Q: The target is a HAD superfamily hydrolase from Sphingobacteriaceae: MKKFDAIIYDLDDTIFPTGTITKEVVKPVLDAIVDYNDGTLTADILQKALADCYKHSLRDVAMLYGFNRKMHEEAVKAFSALKIDYQLQTYPDYPCLKQIPGLRFLVTSGYTGFQQLKIRNLGIDKDFQEILIHDNEKSSFLGKVELFLQIQEKYKLKAGNVMVIGDNPVSEIAAGNQLGMVTVQVLRLGVIKDETAKYHVADFNKLLLNHFTNS

The starting binder is a nanobody, numbered sequentially along its chain: QVQLVESGGGLVQAGGSLRLSCAASGRTSIIKIMGWFRQAPGKEREFVAAIRLASGSTYYADSVKGRFTISRDNAKNTVYLQMNSLKPEDTAVYYCAANLFDSSKFRADYFDYWGQGTQVTVSS

Predicted complex (target, then binder):
Amino acid sequence: MKKFDAIIYDLDDTIFPTGTITKEVVKPVLDAIVDYNDGTLTADILQKALADCYKHSLRDVAMLYGFNRKMHEEAVKAFSALKIDYQLQTYPDYPCLKQIPGLRFLVTSGYTGFQQLKIRNLGIDKDFQEILIHDNEKSSFLGKVELFLQIQEKYKLKAGNVMVIGDNPVSEIAAGNQLGMVTVQVLRLGVIKDETAKYHVADFNKLLLNHFTNS
Amino acid sequence: QVQLVESGGGLVQAGGSLRLSCAASGRTSIIKIMGWFRQAPGKEREFVAAIRLASGSTYYADSVKGRFTISRDNAKNTVYLQMNSLKPEDTAVYYCAANLFDSSKFRADYFDYWGQGTQVTVSS
Repeated sequence: MKKFDAIIYDLDDTIFPTGTITKEVVKPVLDAIVDYNDGTLTADILQKALADCYKHSLRDVAMLYGFNRKMHEEAVKAFSALKIDYQLQTYPDYPCLKQIPGLRFLVTSGYTGFQQLKIRNLGIDKDFQEILIHDNEKSSFLGKVELFLQIQEKYKLKAGNVMVIGDNPVSEIAAGNQLGMVTVQVLRLGVIKDETAKYHVADFNKLLLNHFTNS
Repeated sequence: QVQLVESGGGLVQAGGSLRLSCAASGRTSIIKIMGWFRQAPGKEREFVAAIRLASGSTYYADSVKGRFTISRDNAKNTVYLQMNSLKPEDTAVYYCAANLFDSSKFRADYFDYWGQGTQVTVSS
């Protein structure tokens, strides 16, 4: 059994199923995109862009489809004003994190205000040594690598003694691999196993049993 | 902006093999993932296989692991699905699909462009 000094968790689709956020919550963002399109995107392309906004960051969608400046600015404004008027729920296995020894960190990408809203709504904000947010509007080809480096430096951590757990092979898993951290992919419903992660677990119960218990 | 054209379908005896091809054209540089889905009559479209174009990483549904191999030819902007040890339950329309974003989920609603489909029929 390998000892880990720290574990870095992703939020979306790792701790919390993002599909439980209803489409009504993000509708003001989509309305802003439609309202300020001004012929920039054809009807067919616009519908594809709107569908992608439910699944991907607004910045990535805006860059890919070529939003005009006003479309992007008004969508970001709308995003900053989003509200959730119901209780979000973690995956049922979230309490297992408290049984896992070592420092706990949460590192997530998104719009800072909205990620903070999710974290407070979920009631998990005090469960972590530190919570770091990579804001989608801050351009960074480093992505989560920048934040993982900050954690390593601040807490004097050797990469080989840090575990990174998330679902996304091109985000936190790639960042952990780049830094020589121990990467674990959580295979939540609909997530396909990616062989670039060093380990794979079905859930946090399996994480605890496979990596943090004797035998 | 992206067009996908499948070929290589047909009728094959159980235990046989087929190779499907999907040629991408148009603005192909924006594609991150190409893959295959299939749909039998009266059933939902289901994931079969995918490849990340940047890393070459491949992914398979459990029902096809060890029998199907996805690959690509960068020079031709073409993705292939080699289907070996075919079974009657592999009978379906096979669709090529492209995702413009990297994702950990290979559900149909994540794929932005689709081909017209090619029929594969496996006789017993």

A: All structures and binding outcomes here are computed, and none is measured.

Q: The first candidate has phenylalanine in place of Tyr110 and asparagine in place of Asp112, both in the binder's CDR3. Is it a better binder than the start?

A: Yes, it is predicted to be far better, and it becomes the current lead. The start has no reliable placement on the target. Now Phe110 rests against the target's Lys55 and His56, and Asn112 hydrogen-bonds to the target's Asp52. Removing a negative charge beside that aspartate plausibly helps, though the mutations arrive together.

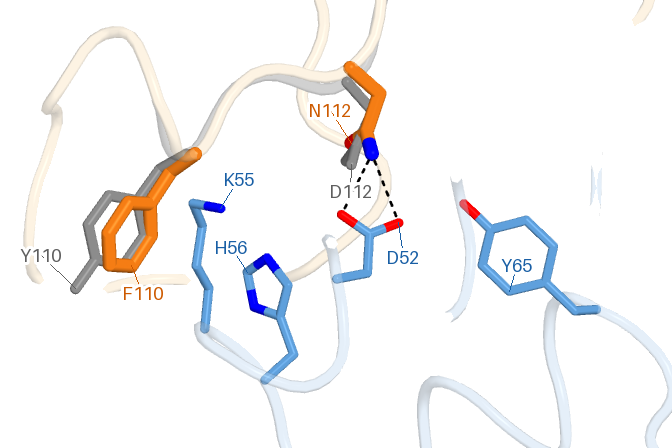
Phe110 and Asn112 near the target's Asp52, Lys55 and His56, with old side chains gray, new ones orange and target residues blue. Dashes in these pictures mark polar contacts in a single prediction; the text goes by what most predictions agree on, which may be fewer bonds.

Q: How would you categorise lysine in place of Arg52 in CDR2, with aspartate in place of Asn112?

A: Strongly affinity-reducing, by prediction. The binder's Arg52 only grazes the target's Pro169 and Val170, while Asn112 bonds to the target's Asp52. After the change, no dependable pose emerges. Repulsion between the aspartates is a likely cause.

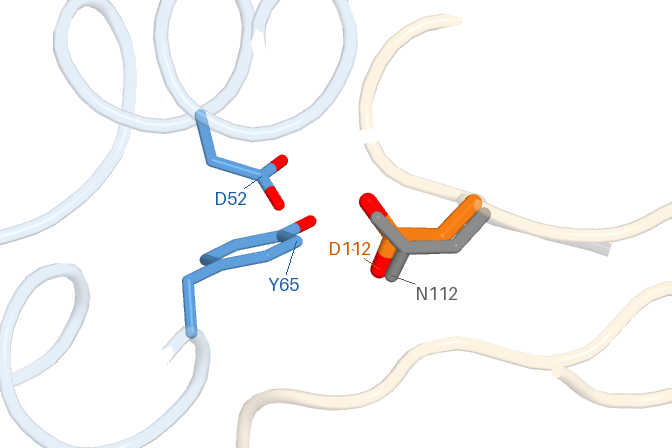
Aspartate in place of Asn112, near the target's Asp52 and Tyr65.

Q: With glutamate in place of Phe106 and histidine in place of Asn112, does the binder retain less affinity than the current lead?

A: Yes, far less is predicted, and its placement becomes uncertain. Phe106 in CDR3 lies against the target's Ile192, a greasy partner ill suited to glutamate. Histidine may also be unable to reproduce the asparagine's bond to the target's Asp52.

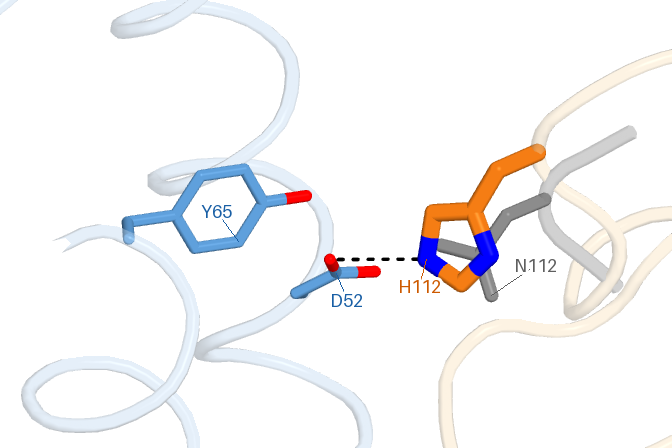
Histidine in place of Asn112, near the target's Asp52 and Tyr65.

Q: Do asparagine in place of Asp109, tyrosine in place of Phe110 and glycine in place of Asn112 make a better binder?

A: No, a poorer one is predicted. Position 109 trades packing against the target's Lys55 for a backbone hydrogen bond, and Tyr110 keeps Lys55 but loses His56. Gly112 gives up the bond to the target's Asp52 and only brushes Lys48. The binder's Tyr113 gains contact with that lysine, apparently without making up the losses.

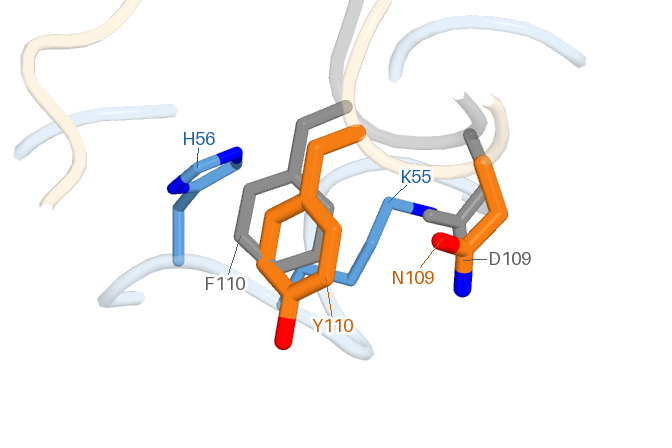
Tyr110 and Asn109 beside the target's Lys55 and His56.

Q: Where do tryptophan in place of Tyr59 and glutamate in place of Phe106 fall?

A: They are predicted to reduce affinity sharply, leaving no clear pose. Tyr59 in CDR2 touches the target's Ile192 and hydrogen-bonds to Asp194; tryptophan is larger and lacks the hydroxyl. With Phe106 also gone, both rings that meet Ile192 are altered.

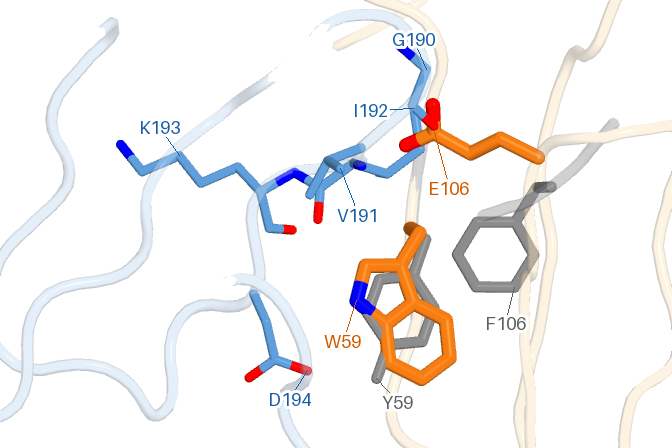
Trp59 and Glu106, laid onto the earlier pose, by target residues Gly190 to Asp194.

Q: Is less affinity retained with methionine in place of Leu100, threonine in place of Phe101 and tyrosine in place of Ser104?

A: Yes, much less in the prediction, with no settled binding mode. In the current lead's CDR3, Leu100 touches the target's Leu64, Phe101 nestles among Asp52, His56, Asp60, Val61 and Leu64, and Ser104 hydrogen-bonds to Asp167. Threonine probably underfills the phenylalanine's site, while tyrosine may crowd the serine's.

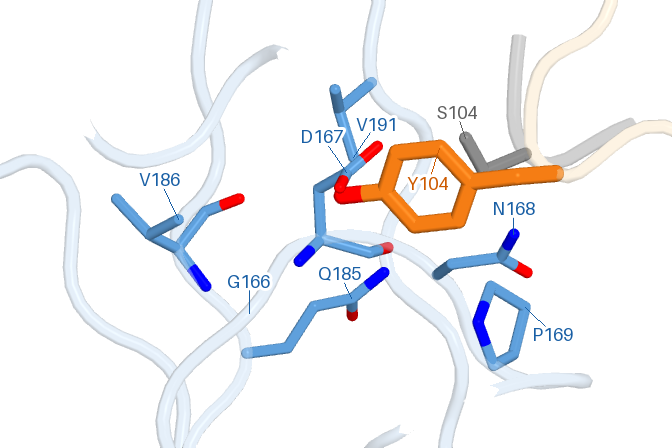
Tyr104, laid onto the earlier pose, near the target's Asp167, Asn168 and Pro169.

Q: Is the binder better with threonine in place of Ile30, alanine in place of Leu100 and glutamate in place of Asp102?

A: Yes, it is predicted to be better, and this becomes the current lead. The partners stay the same: the target's Leu64 for positions 30 and 100, and Val170 for 102. Arg27 in CDR1 gains a hydrogen bond to the Leu64 backbone. Smaller side chains may let CDR1 settle closer, but no mutation can be credited alone.

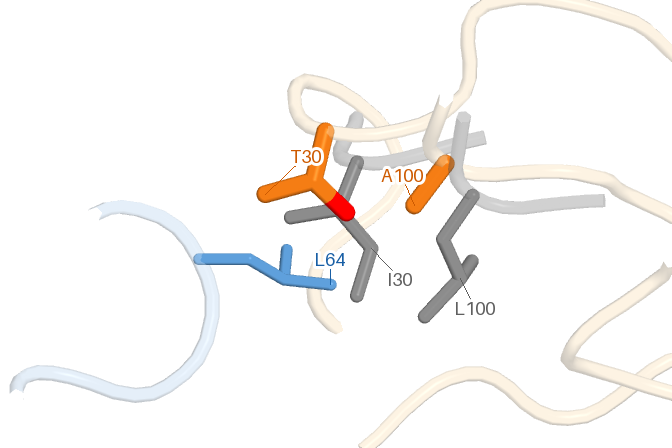
Thr30 and Ala100 beside the target's Leu64.

Q: How do you classify tyrosine in place of Phe101, arginine in place of Phe106 and tyrosine in place of Asp109?

A: As heavily affinity-reducing in the model, which finds no trustworthy pose. Tyrosine adds a hydroxyl that the site by the target's Val61 and Leu64 may not accommodate. Arginine brings charge to the Ile192 contact, and replacing Asp109 removes a salt bridge to the target's Lys55.

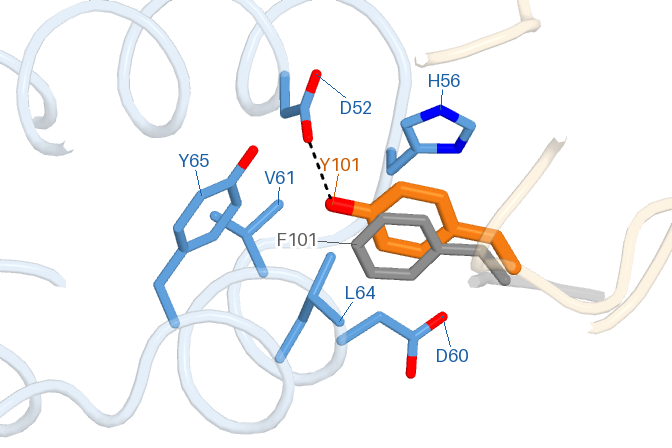
Tyr101 among the target's Asp52, His56, Asp60, Val61 and Leu64.

Q: Does affinity drop with glycine in place of Ser104, glycine in place of Lys105 and aspartate in place of Phe106?

A: Yes, a steep drop is predicted, and the docking becomes unreliable. Ser104 bonds to the target's Asp167 and, backbone to backbone, to Ile192. Lys105 forms a salt bridge with Asp13 and lies along Gly190 and Val191. The mutations strip these side chains and the Phe106 ring, and paired glycines probably loosen the loop.

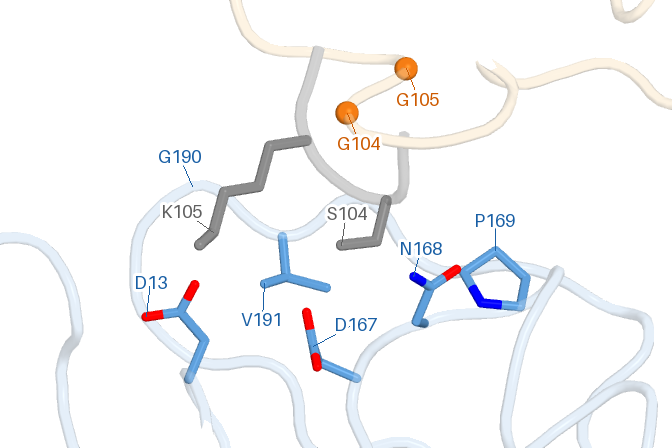
Gly104 and Gly105, laid onto the earlier pose, near the target's Asp13, Asp167 and Val191.

Q: Do tyrosine in place of Asn99 and aspartate in place of Glu102 improve the binder?

A: No, it is predicted to be far poorer. Asn99 in CDR3 skims the target's His56, whereas Tyr99 presses against it and hydrogen-bonds to it. However, Phe110 loses His56, and Asp109 swaps packing on the target's Lys55 for a backbone bond. Position 102 still meets Val170, so the tyrosine displacing its neighbours seems the likelier cause.

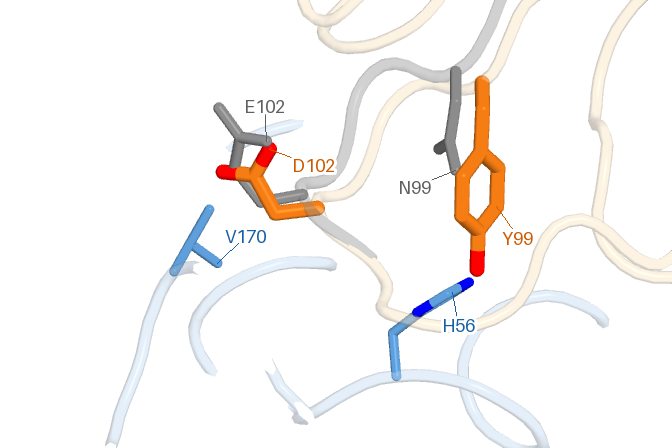
Tyr99 and Asp102 with the target's His56 and Val170.

Q: Which category fits serine in place of Gly56, arginine in place of Lys105 and aspartate in place of Arg107?

A: Affinity-enhancing, as predicted, so all three enter the current lead. Arg105 keeps the lysine's contacts with the target's Asp13, Gly190 and Val191 and adds a hydrogen bond to the Leu189 backbone. Asn112 also sits more snugly against the target's Asp52. The binder's position 56 makes no steady contact either way. Position 107 loses a faint touch with the target's Lys55, perhaps easing repulsion between positive charges.

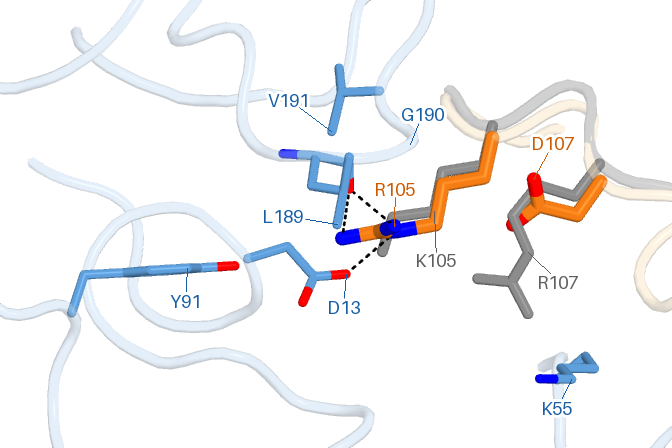
Arg105 and Asp107 with the target's Asp13, Lys55 and Leu189 to Val191.

Q: Does the binder hold less affinity with asparagine in place of Ser104, aspartate in place of Arg105 and phenylalanine in place of Asn112?

A: Yes, far less is expected, and no convincing pose remains. Asparagine may be too large for the serine's spot by the target's Asp167. Aspartate puts a like charge where arginine pairs with Asp13, and phenylalanine cannot hydrogen-bond to the target's Asp52.

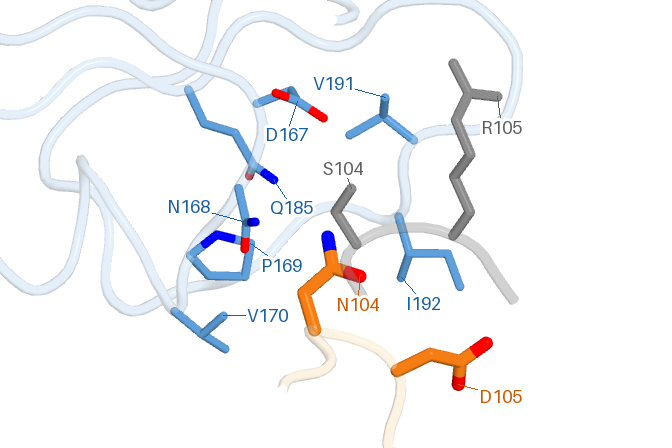
Asn104 and Asp105 near the target's Asp167, Val191 and Ile192.

Q: Does binding improve with histidine in place of Ser57, tyrosine in place of Phe101 and phenylalanine in place of Asn112?

A: No, predicted binding is much poorer, with the placement unresolved. Ser57 in CDR2 has only glancing contact with the target's Asp194 and Thr196. The other mutations seem likelier causes, since they disturb the ring site by the target's Val61 and the bond to its Asp52.

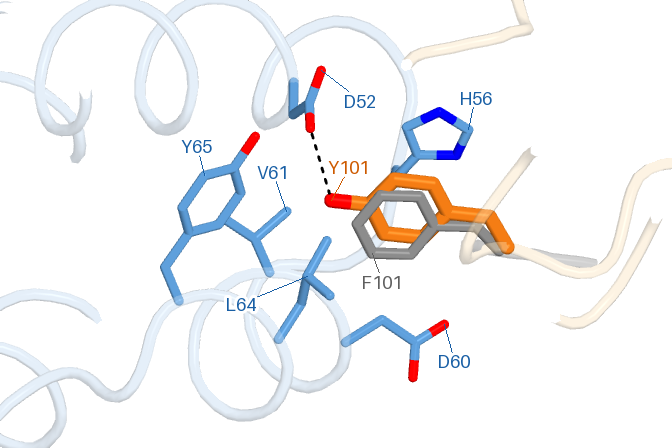
Tyr101 with the target's Asp52, His56, Val61 and Leu64.

Q: How would you class tryptophan in place of Phe101, glutamine in place of Ser104 and leucine in place of Phe106?

A: The prediction is strongly affinity-reducing, without a credible pose. Tryptophan may overfill the site by the target's Val61, and glutamine the space by Asp167. Leucine keeps a hydrophobic partner for Ile192, but its own effect cannot be separated.

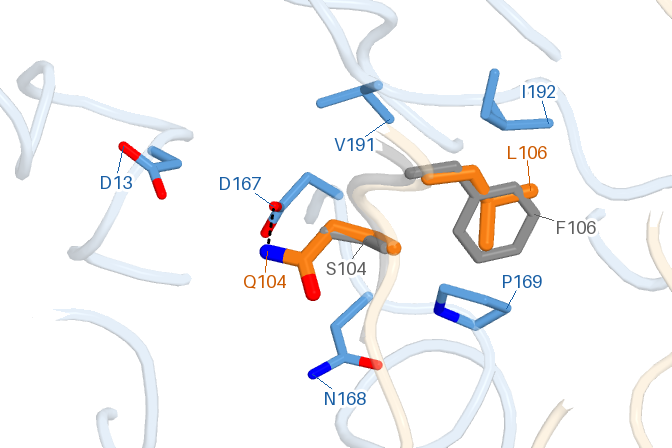
Gln104 and Leu106 near the target's Asp167 and Ile192.

Q: Is affinity lost with serine in place of Ala54 and glycine in place of Ser55?

A: No, predicted affinity is about the same, and the current lead stays. Neither CDR2 position contacts the target steadily before or after, which probably explains the tolerance.

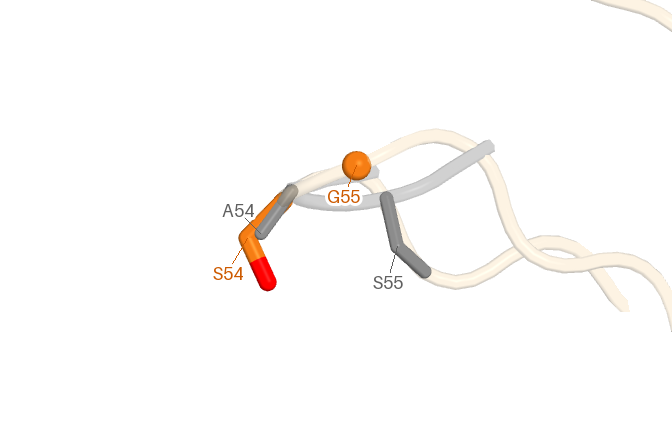
The binder's Ser54 and Gly55, with no target residue close enough to draw.

Q: Do leucine in place of Arg27, isoleucine in place of Phe101 and lysine in place of Arg105 give a better binder?

A: No, a far poorer one is predicted, with no well-defined pose. Leucine cannot make Arg27's bond to the target's Leu64 backbone, and branched isoleucine probably fits badly where the flat ring lies. Lys105 loses the arginine's bonding group, but earlier leads dock with it, so it is the weaker suspect.

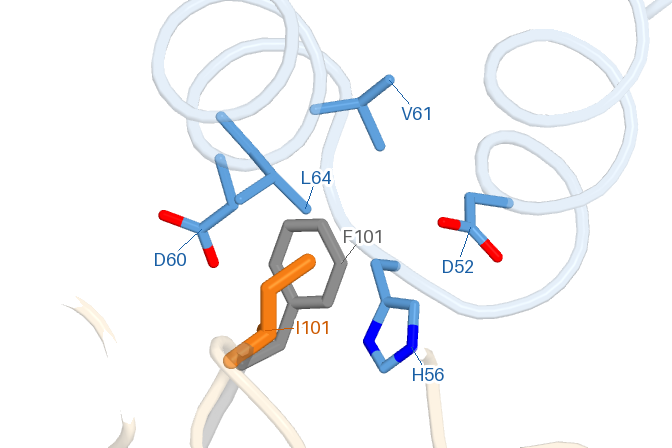
Ile101 among the target's Asp52, His56, Asp60, Val61 and Leu64.

Q: What category suits alanine in place of Ile33, serine in place of Ala54 and lysine in place of Asn99?

A: Affinity-enhancing, according to the model, making this the current lead. Position 33 in CDR1 stays off the target, Ser54 just reaches the target's Val170, and Lys99 loses the asparagine's light contact with His56. Arg105 exchanges its bonds to the target's Asp13 and Leu189 for one to the Gly190 backbone, while Asp109 trades packing on Lys55 for a backbone bond. These contacts do not readily explain the gain.

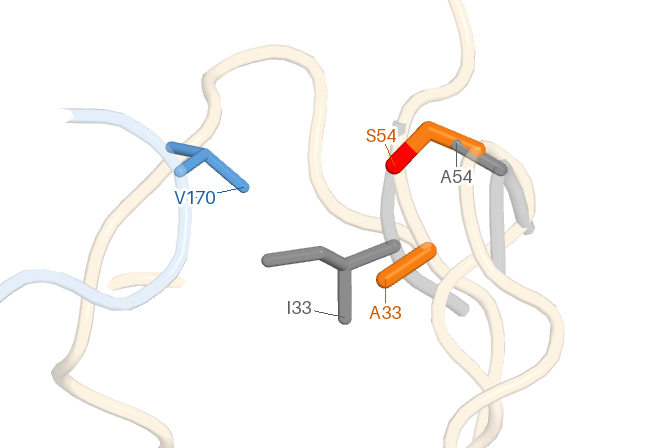
Ser54 and Ala33, shown with the target's Val170.

Q: Is less affinity kept with asparagine in place of Ser54, asparagine in place of Ser57 and aspartate in place of Phe110?

A: Yes, less is predicted. Asn54 loses the slight contact with the target's Val170, and Asn57 still skims Asp194 and Thr196. Asp110 forms a salt bridge with the target's Lys55, and Arg105 regains its Leu189 bond, but the ring against Lys55 and His56 is gone. That packing appears to be worth more than the charge pair.

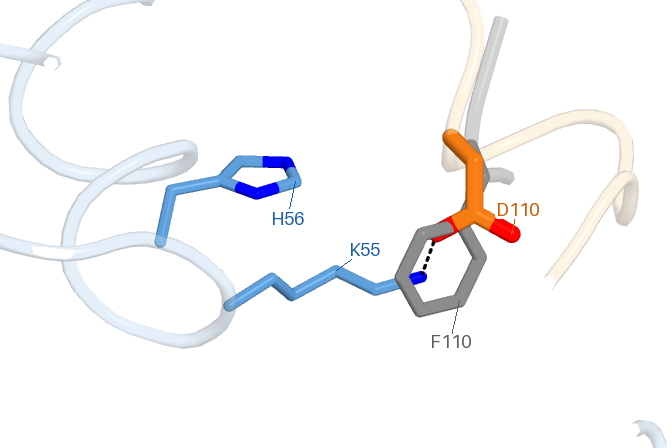
Asp110 beside the target's Lys55 and His56.

Q: Which design comes out best overall?

A: The candidate that adds Ala33, Ser54 and Lys99, predicted to bind far better than the start and in a well-defined pose. It also carries Thr30, Ser56, Ala100, Glu102, Arg105, Asp107, Phe110 and Asn112: QVQLVESGGGLVQAGGSLRLSCAASGRTSTIKAMGWFRQAPGKEREFVAAIRLSSSSTYYADSVKGRFTISRDNAKNTVYLQMNSLKPEDTAVYYCAAKAFESSRFDADFFNYWGQGTQVTVSS

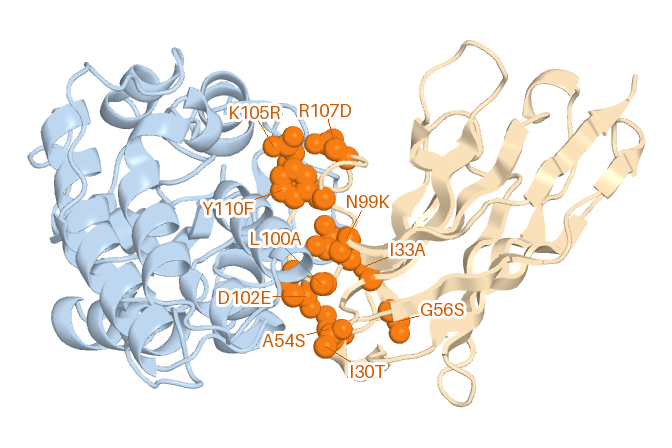
The whole final complex, with the target pale blue, the binder pale orange and side chains that differ from the start as orange spheres.

Q: What does this target want from a binder?

A: The predictions favor a CDR3 spanning two patches. On the mostly helical one, they favor phenylalanine at 101 by the target's Val61 and Leu64, phenylalanine at 110 against Lys55 and His56, and a neutral hydrogen-bond donor, asparagine, at 112 facing Asp52. The binder's small Thr30 and Ala100 meet Leu64, and Arg27 bonds to its backbone.

On the loop patch, they favor serine at 104 for the target's Asp167, arginine at 105 for the backbone around Gly190, and the rings of Phe106 and Tyr59 against Ile192, with Tyr59 also bonding to Asp194.

They disfavor acidic residues at 105, 106, 110 and 112, extra bulk at 99 or 104, and every replacement tried for Phe101. Because the mutations come in groups, each of these preferences is an inference.